Target, a bacterial thioredoxin: MNATLIQCPGCGVRNRIPPDKLHLRPKCGRCGRSLAGEGTGTVMELNDQGFDRVVSESALLVLVDFYSPACGPCRMLAPVIDTIARNFSGRLLVAKLDTSRHQMAASRFQIRGVPTLLLFKNGRVVDQIVGAASQDEIEQHIRALL

Starting binder, an 82-residue minibinder: DEEERKAVEFHNAYVKMVNAYRAFMREKRTGRLTKAIKRLRLRQFKRAYRNTLRVAKKAKAPKKLVKFVKKDFRERLREFYK

Predicted complex (target, then binder):
């Protein structure tokens, strides 16, 4: 077993990735989408097209960071989200979505401000953290749902 | 990594400043704000702001983020004087 099959969150194509290359942030061979963040300790970037598939098909709890590039608090939160992804590797799928570019997901979940964190279990929103929150606070929310 | 840890510390310090403001606003909105509580919340808010700037300096936070924190502090401070 010298390869892992990772389904692309954007186009759905399964990608065969050698285990020794998983740390290299593999990309989908068809659409170029990053395959990081499939519970591997990294953060997956989502778009409107791939959002539902990733969230509903994950066997793991999913944390989604709704952000925008111009948002100062979002930029300060980013390293916290990176740390959480690593701390919960194998137990949590961590993703982020740029609301300035992907407005359908933001509208669907009534994201009125950024940063907003949503936690999904079995395709359903099970928790929400709006605005500034510490790493410890966010991790408490995650642990309550594992 | 030390840079990541310091960035997390900067974020957490900023959250403490925002939480001090949130506590003040809850008391203001629910009619529980006395002169003594207002002075306490203002002191806590200012102390958390100064700590956020100190942590930002140690973390060598980007100038743009420091500027955001200063602007955010000034905007929230107005609510203490309304």
């Amino acid at each position: 077993m010298n390869a892992t099959l990772i389904q692309c969150p954007g186009c759905g194509v399964r990608n065969r990735i050698p285990p020794d290359k998983l740390h290299l942030r593999p990309k989908c061979g068809r659409c170029g989408r990053s395959l990081a963040g499939e519970g591997t300790g990294t953060v997956m970037e989502l778009n409107d097209q791939g959002f539902d598939r990733v969230v509903s098909e994950s066997a793991l709890l999913v944390l989604v960071d709704f952000y925008s590039p111009a948002c100062g608090p979002c930029r300060m939160l980013a390293p916290v989200i990176d740390t959480i992804a690593r701390n919960f590797s194998g137990r949590l799928l961590v993703a982020k979505l740029d609301t300035s570019r992907h407005q359908m997901a933001a509208s669907r979940f009534q994201i009125r401000g950024v940063p907003t964190l949503l936690l999904f279990k079995n395709g359903r929103v099970v928790d929400q953290i709006v605005g500034a929150a510490s790493q410890d606070e966010i991790e408490q929310h995650i642990r309550a749902l594992l | 990594d030390e840079e990541e840890r310091k960035a997390v510390e900067f974020h957490n310090a900023y959250v403490k400043m925002v939480n001090a403001y949130r506590a003040f606003m809850r008391e203001k909105r629910t009619g529980r704000l006395t002169k003594a509580i207002k002075r306490l919340r203002l002191r806590q808010f200012k102390r958390a702001y100064r700590n956020t700037l100190r942590v930002a300096k140690k973390a060598k936070a980007p100038k743009k983020l420091v500027k955001f924190v200063k602007k955010d502090f000034r905007e929230r401070l107005r609510e203490f004087y309304k």

The target site comprised helical residues from G72 to R86 and an adjoining strand and loop, V130 to S134, followed by Q135. Binder helix 1 ran across both parts, while helix 3 met the end around G72 and M76. Below, residues numbered 72 or higher belong to the target and all others to the binder. All structures and outcomes were computed, and none was measured experimentally.

The first variant, F10G/R22L, was flagged as probably binding far more loosely than the starting design. F10 had rested against target M76, and R22 had hydrogen-bonded to the A132 backbone. The variant could not be placed reliably on the target. Glycine removes the ring and tends to destabilize helices, while leucine has no side-chain donor, so either change could have been responsible.

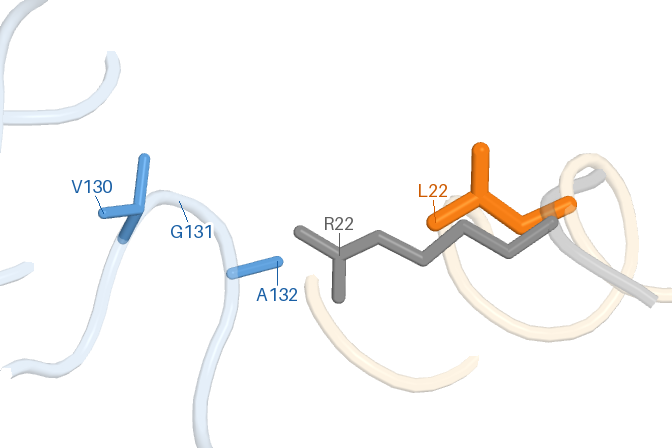
R22L near target V130, G131 and A132, with the old side chain in gray, the new one in orange and target residues in blue. The close-ups each come from a single predicted structure, whose polar contacts are dashed; the text goes by what most predictions agree on, which may be fewer bonds.

There was reason to expect that H11V/N12T made binding much weaker. H11 had lain among target M76, L77 and V80 and hydrogen-bonded to the A133 backbone, and N12 had bonded to the Q135 backbone. No dependable binding mode emerged. Both replacements are short and β-branched, which may have cost reach and helix stability.

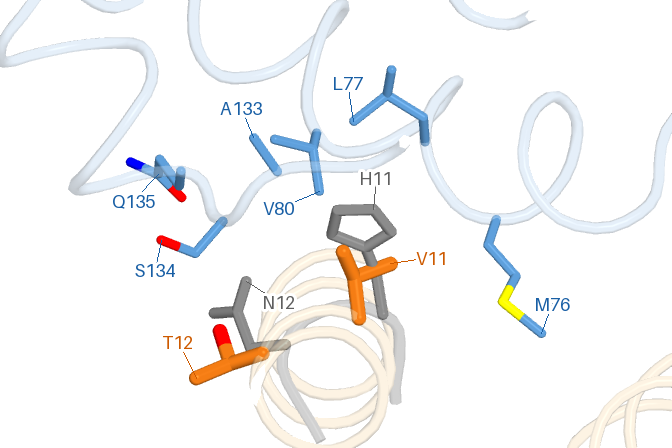
H11V/N12T with target M76, L77, V80, A133, S134 and Q135.

For V15N, the predicted strength of binding shrank sharply. V15 had fitted against target A132, A133 and S134, and with asparagine the complex became uncertain. This single change suggested that the loop favors a compact nonpolar neighbor over an amide needing hydrogen-bond partners.

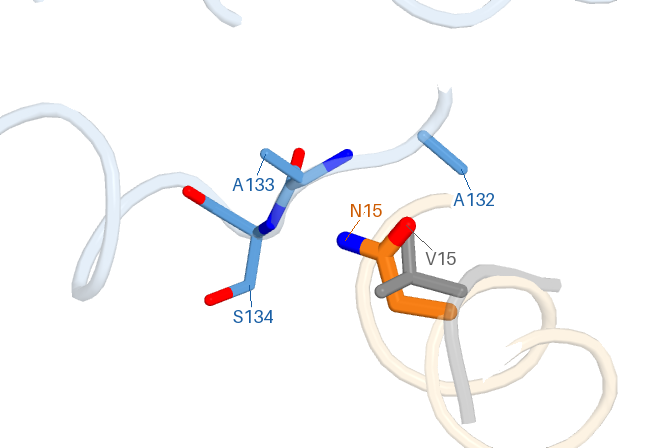
V15N laid onto the earlier design's pose, beside target A132, A133 and S134.

With V8I/N12S, modelled binding rose. I8 touched target P79 and V80 as valine had, while S12 gave up the Q135 backbone bond and made no lasting contact. The extra carbon of isoleucine may have filled the nonpolar surface better, although the changes were not separated. The N12 bond appeared dispensable, and this variant became the working design.

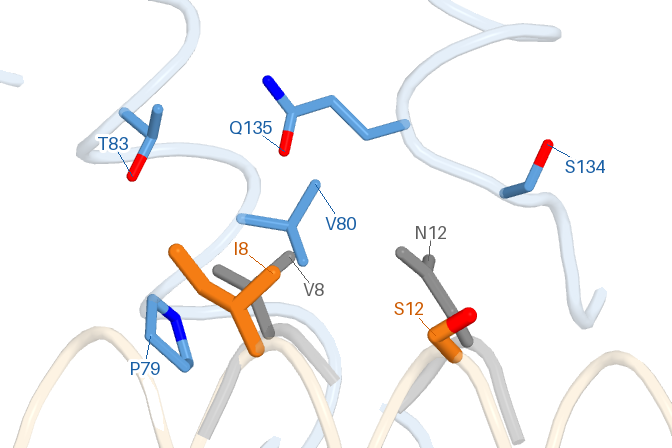
V8I/N12S with target P79, V80, T83, S134 and Q135.

E4Q/F68Y was probably indistinguishable from the working design in predicted binding. E4 had formed a salt bridge with target R86 but sat near the like-charged D82. Q4 instead lay against P79 and hydrogen-bonded to its backbone and to T83, which I8 now also touched. Y68 kept the ring contacts with P73 and M76 but lost G72. Gains and losses may have cancelled, and neither change was retained.

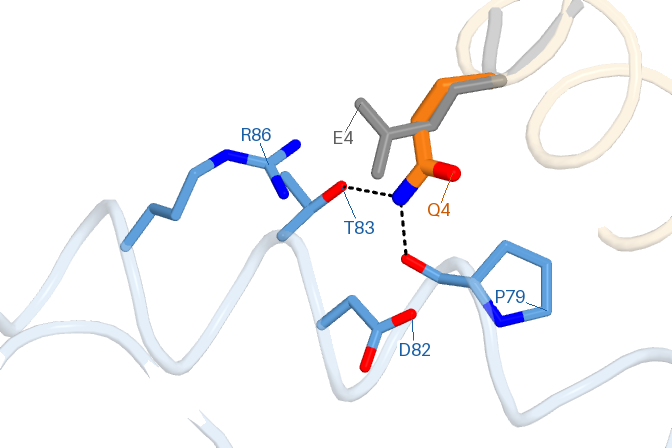
E4Q with target P79, D82, T83 and R86.

H11M was expected to make binding weaker. Methionine preserved the contacts with target M76, L77 and V80 and added A132, but could not supply the hydrogen bond to A133. Nearby, I8 shifted from P79 to T83, and Y14 replaced V18 against A132. In this setting, the added nonpolar contact apparently did not offset the lost bond and the rearrangement.

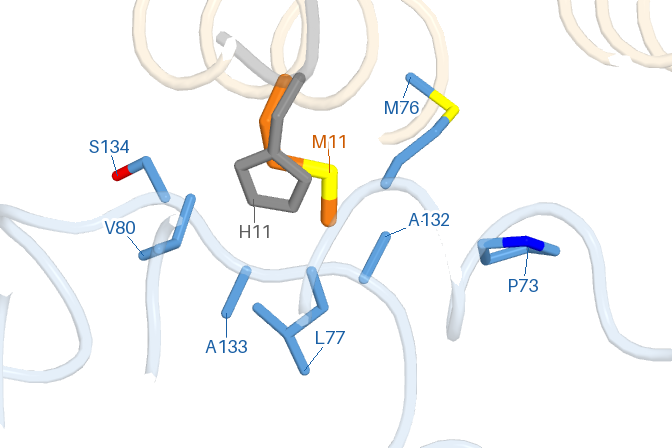
H11M with target M76, L77, V80, A132 and A133.

For I8F/H11F, computed binding strength fell steeply. The old side chains had both met target V80, and the new ones yielded no trustworthy complex. Two phenyl rings a helical turn apart may have crowded this surface, and F11 also lacked a donor for the A133 backbone.

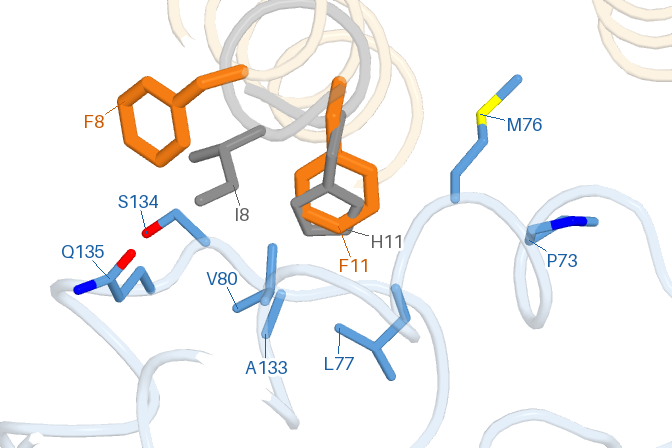
I8F/H11F with target M76, L77, V80, A133 and Q135.

With I8A/H11Y, binding dropped in the model. Y11 retained the histidine's contacts, including the bond to target A133, and added A132. A8, however, only grazed V80 and no longer reached P79. V69 lost M76, and Y14 again replaced V18 against A132. Reduced nonpolar bulk at position 8 was a plausible cause, though the larger ring at 11 may also have disturbed the fit.

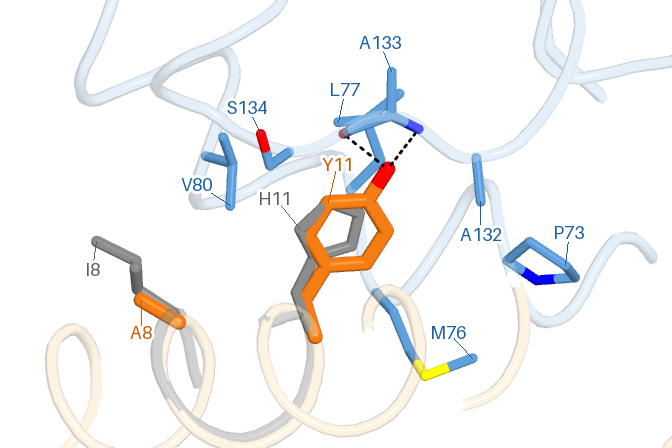
I8A/H11Y with target M76, L77, V80, A132 and A133.

H11I/F68N was flagged as probably much looser than the working design. H11 and F68 had both touched target M76, with F68 also covering G72 and P73. The variant had no well-defined position. A branched residue at 11 and a small polar one at 68 could each have left this hydrophobic patch poorly covered.

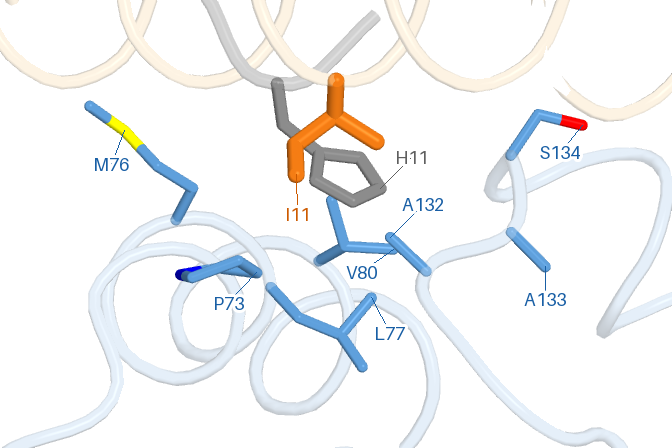
H11I with target P73, M76, L77, V80 and A133.

There was reason to expect far weaker binding from H11G/V15I, for which no reliable complex was obtained. Glycine removed the side chain that had bridged the target helix at M76 and the loop at A133. That loss might have sufficed, leaving the effect of enlarging V15 unresolved.

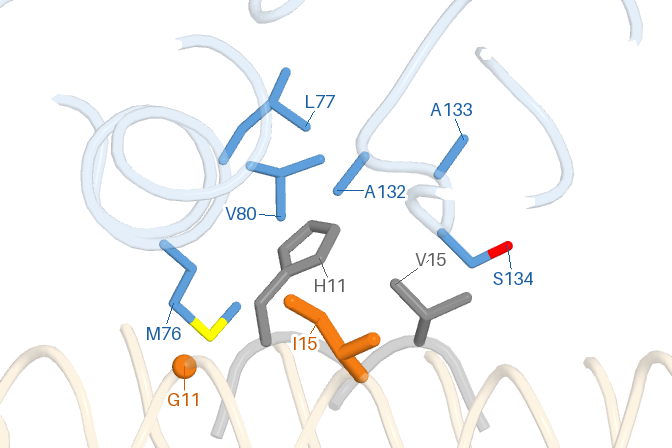
H11G/V15I with target M76, L77, V80, A132, A133 and S134.

For V15I/F68I, predicted binding strength also shrank greatly, and the placement was again uncertain. The changes altered both the contact with the target's A132–S134 loop and the aromatic cover over G72, P73 and M76. Hydrophobic character alone thus seemed insufficient without the appropriate shape.

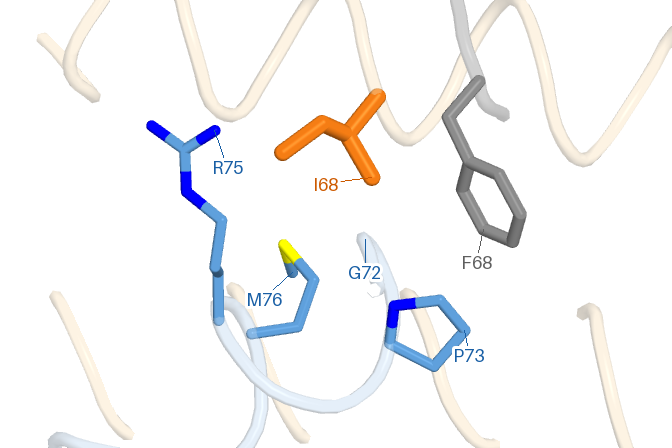
F68I with target G72, P73, R75 and M76.

With F68I alone, modelled binding dropped. I68 reached only target G72, losing P73 and M76, which suggested that the broad ring was needed to span them. Elsewhere, E4 gained a hydrogen bond to T83, and I8 moved from P79 to T83. The milder decline implied that V15I had added to the loss in the preceding variant, perhaps by crowding the loop.

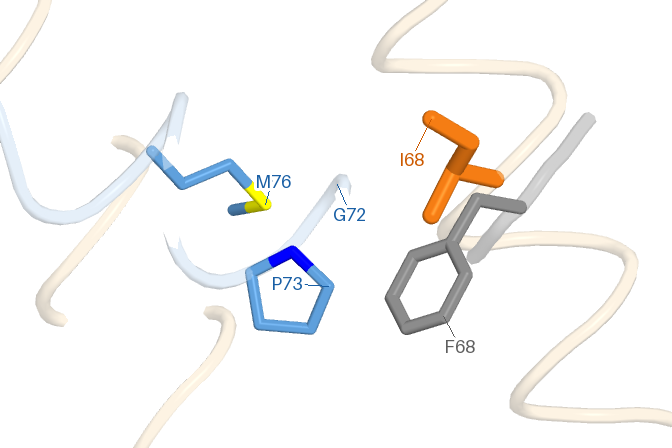
F68I with target G72, P73 and M76.

L65N was predicted to be tighter than the working design. Leucine had lain against target G72 and R75, whereas asparagine hydrogen-bonded to R75 and touched M76. E4 also gained a bond to T83 and I8 a contact with it, although K64 came near the like-charged R75. A short polar side chain plausibly suited the arginine at this edge of the site. L65N joined V8I/N12S in the working design.

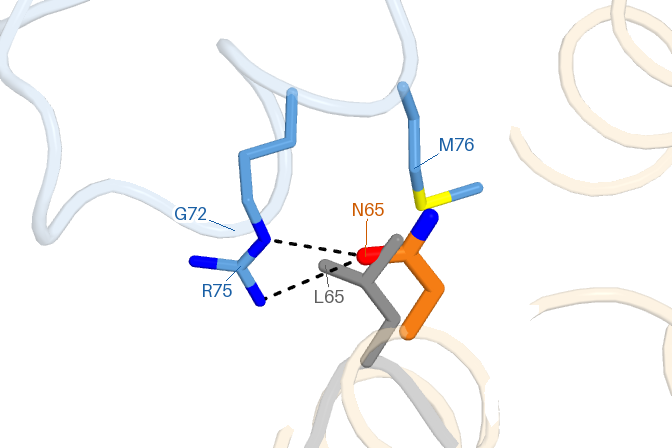
L65N with target G72, R75 and M76.

F10L/Y14Q was expected to make binding much weaker. Both rings had flanked target M76, and without them no credible binding mode was found. Methionine interacts favorably with aromatic rings, so a smaller aliphatic residue and an amide probably enclosed it less well. Their separate effects were unknown.

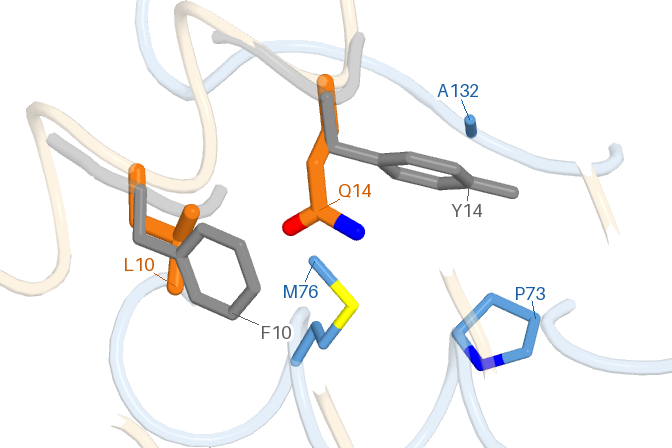
F10L/Y14Q laid onto the earlier design's pose, beside target P73, M76 and A132.

For E4S/H11M, the predicted strength of binding grew. S4 hydrogen-bonded to target R86, replacing the glutamate's salt bridge and its bond to T83. M11 lost the histidine's bonds to the M76 and A133 backbones, but kept M76, L77 and V80 and added A132. I8 gained Q135, and Y14 took over A132 from V18. Since H11M had fared worse earlier, the gain could have come from S4 or from a better fit of methionine alongside S4 and N65. Both changes were carried forward.

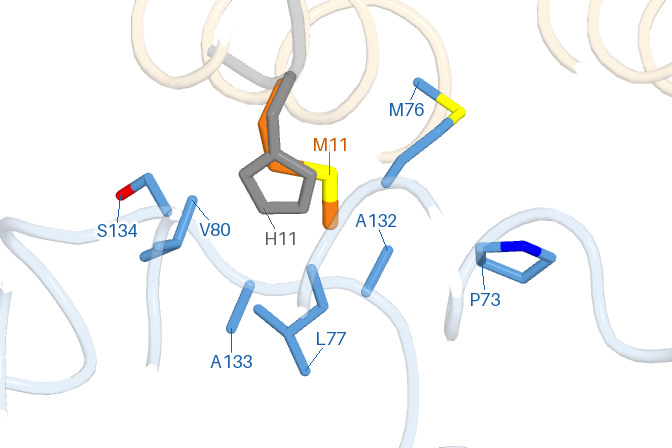
H11M with target M76, L77, V80, A132 and A133.

With N65M, binding fell sharply in the model. Methionine still touched target M76 and lay along R75, but the hydrogen bond to R75 disappeared. Together with the leucine comparison, this supported a preference for a short polar partner there, although the contacts did not fully explain the size of the decline.

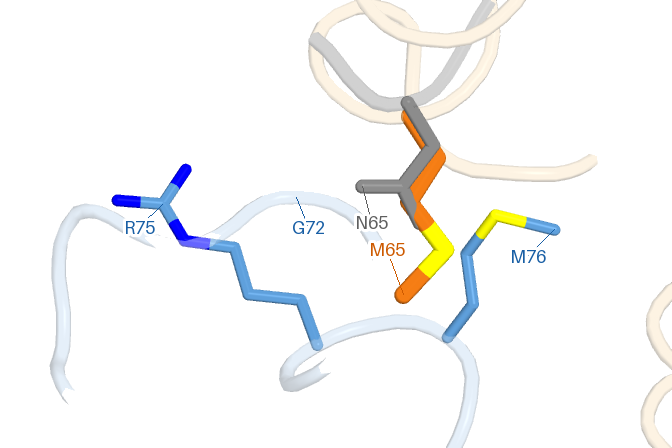
N65M with target G72, R75 and M76.

A7V/V15Q was flagged as probably far looser than the working design, with no convincing placement on the target. A7 had sat against target P79, where valine may have been too bulky. Glutamine brought a longer polar side chain to the A132–S134 loop, and the result was consistent with V15N, though neither change was isolated.

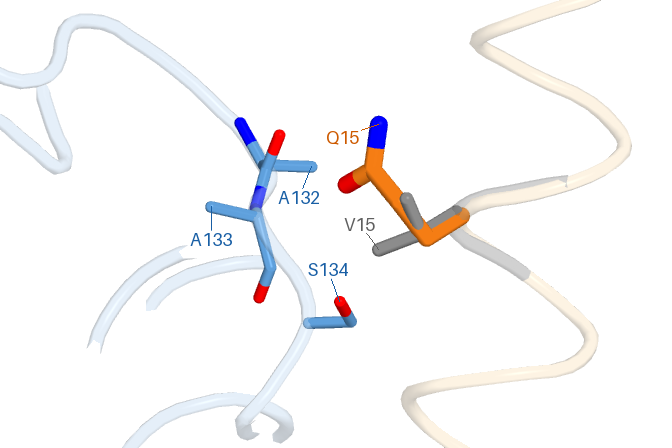
V15Q laid onto the earlier design's pose, beside target A132, A133 and S134.

There was reason to expect that S4V/R22Q made binding weaker. V4 merely brushed target T83 and R86, Q22 made no persistent contact, and I8 lost Q135. The hydrogen bonds to R86 and the A132 backbone were both gone, presumably because valine has no polar side-chain group and glutamine lacks the reach of arginine. The working design was kept.

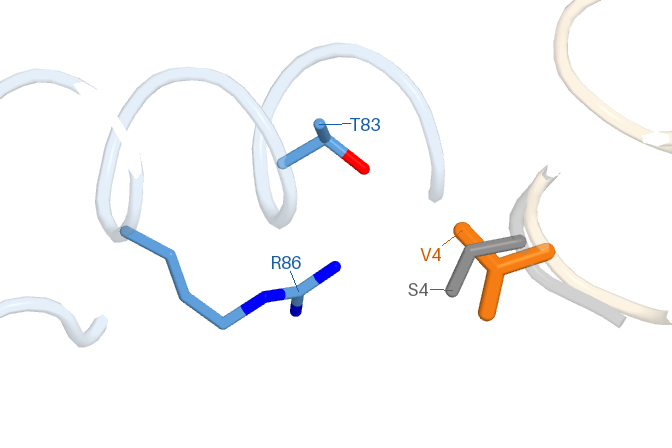
S4V with target T83 and R86.

The best design overall therefore carried E4S/V8I/H11M/N12S/L65N. It was predicted to bind far better than the starting design, with a confidently modelled interface.

Final sequence: DEESRKAIEFMSAYVKMVNAYRAFMREKRTGRLTKAIKRLRLRQFKRAYRNTLRVAKKAKAPKKNVKFVKKDFRERLREFYK

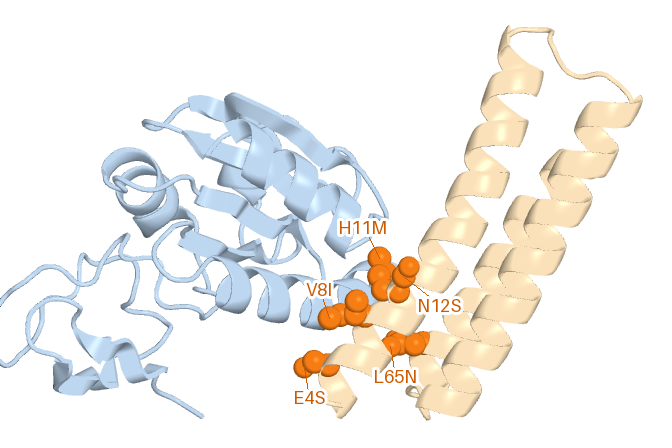
The final complex, with the target in pale blue, the binder in pale orange and side chains that differ from the start as orange spheres.

Taken together, the predictions favored a close-fitting hydrophobic center with polar contacts at its edges. Target M76 was the focus, surrounded by binder F10, Y14, F68 and V69 and by position 11, which also reached L77, V80 and the loop. Methionine or histidine served at 11, depending on context. The predictions further favored valine at 15 against A132–S134, isoleucine at 8 over V80 and a small residue at 7 beside P79, the last two on evidence from paired changes. At the edges, they favored hydrogen-bond partners: asparagine at 65 for target R75, serine at 4 for R86 and arginine at 22 for the A132 backbone. Changes to avoid were polar or larger residues at 15, loss of the rings around M76 and nonpolar residues at 65. Variants with glycine, β-branched residues or phenylalanine at 11 also fared poorly, though always alongside a second change.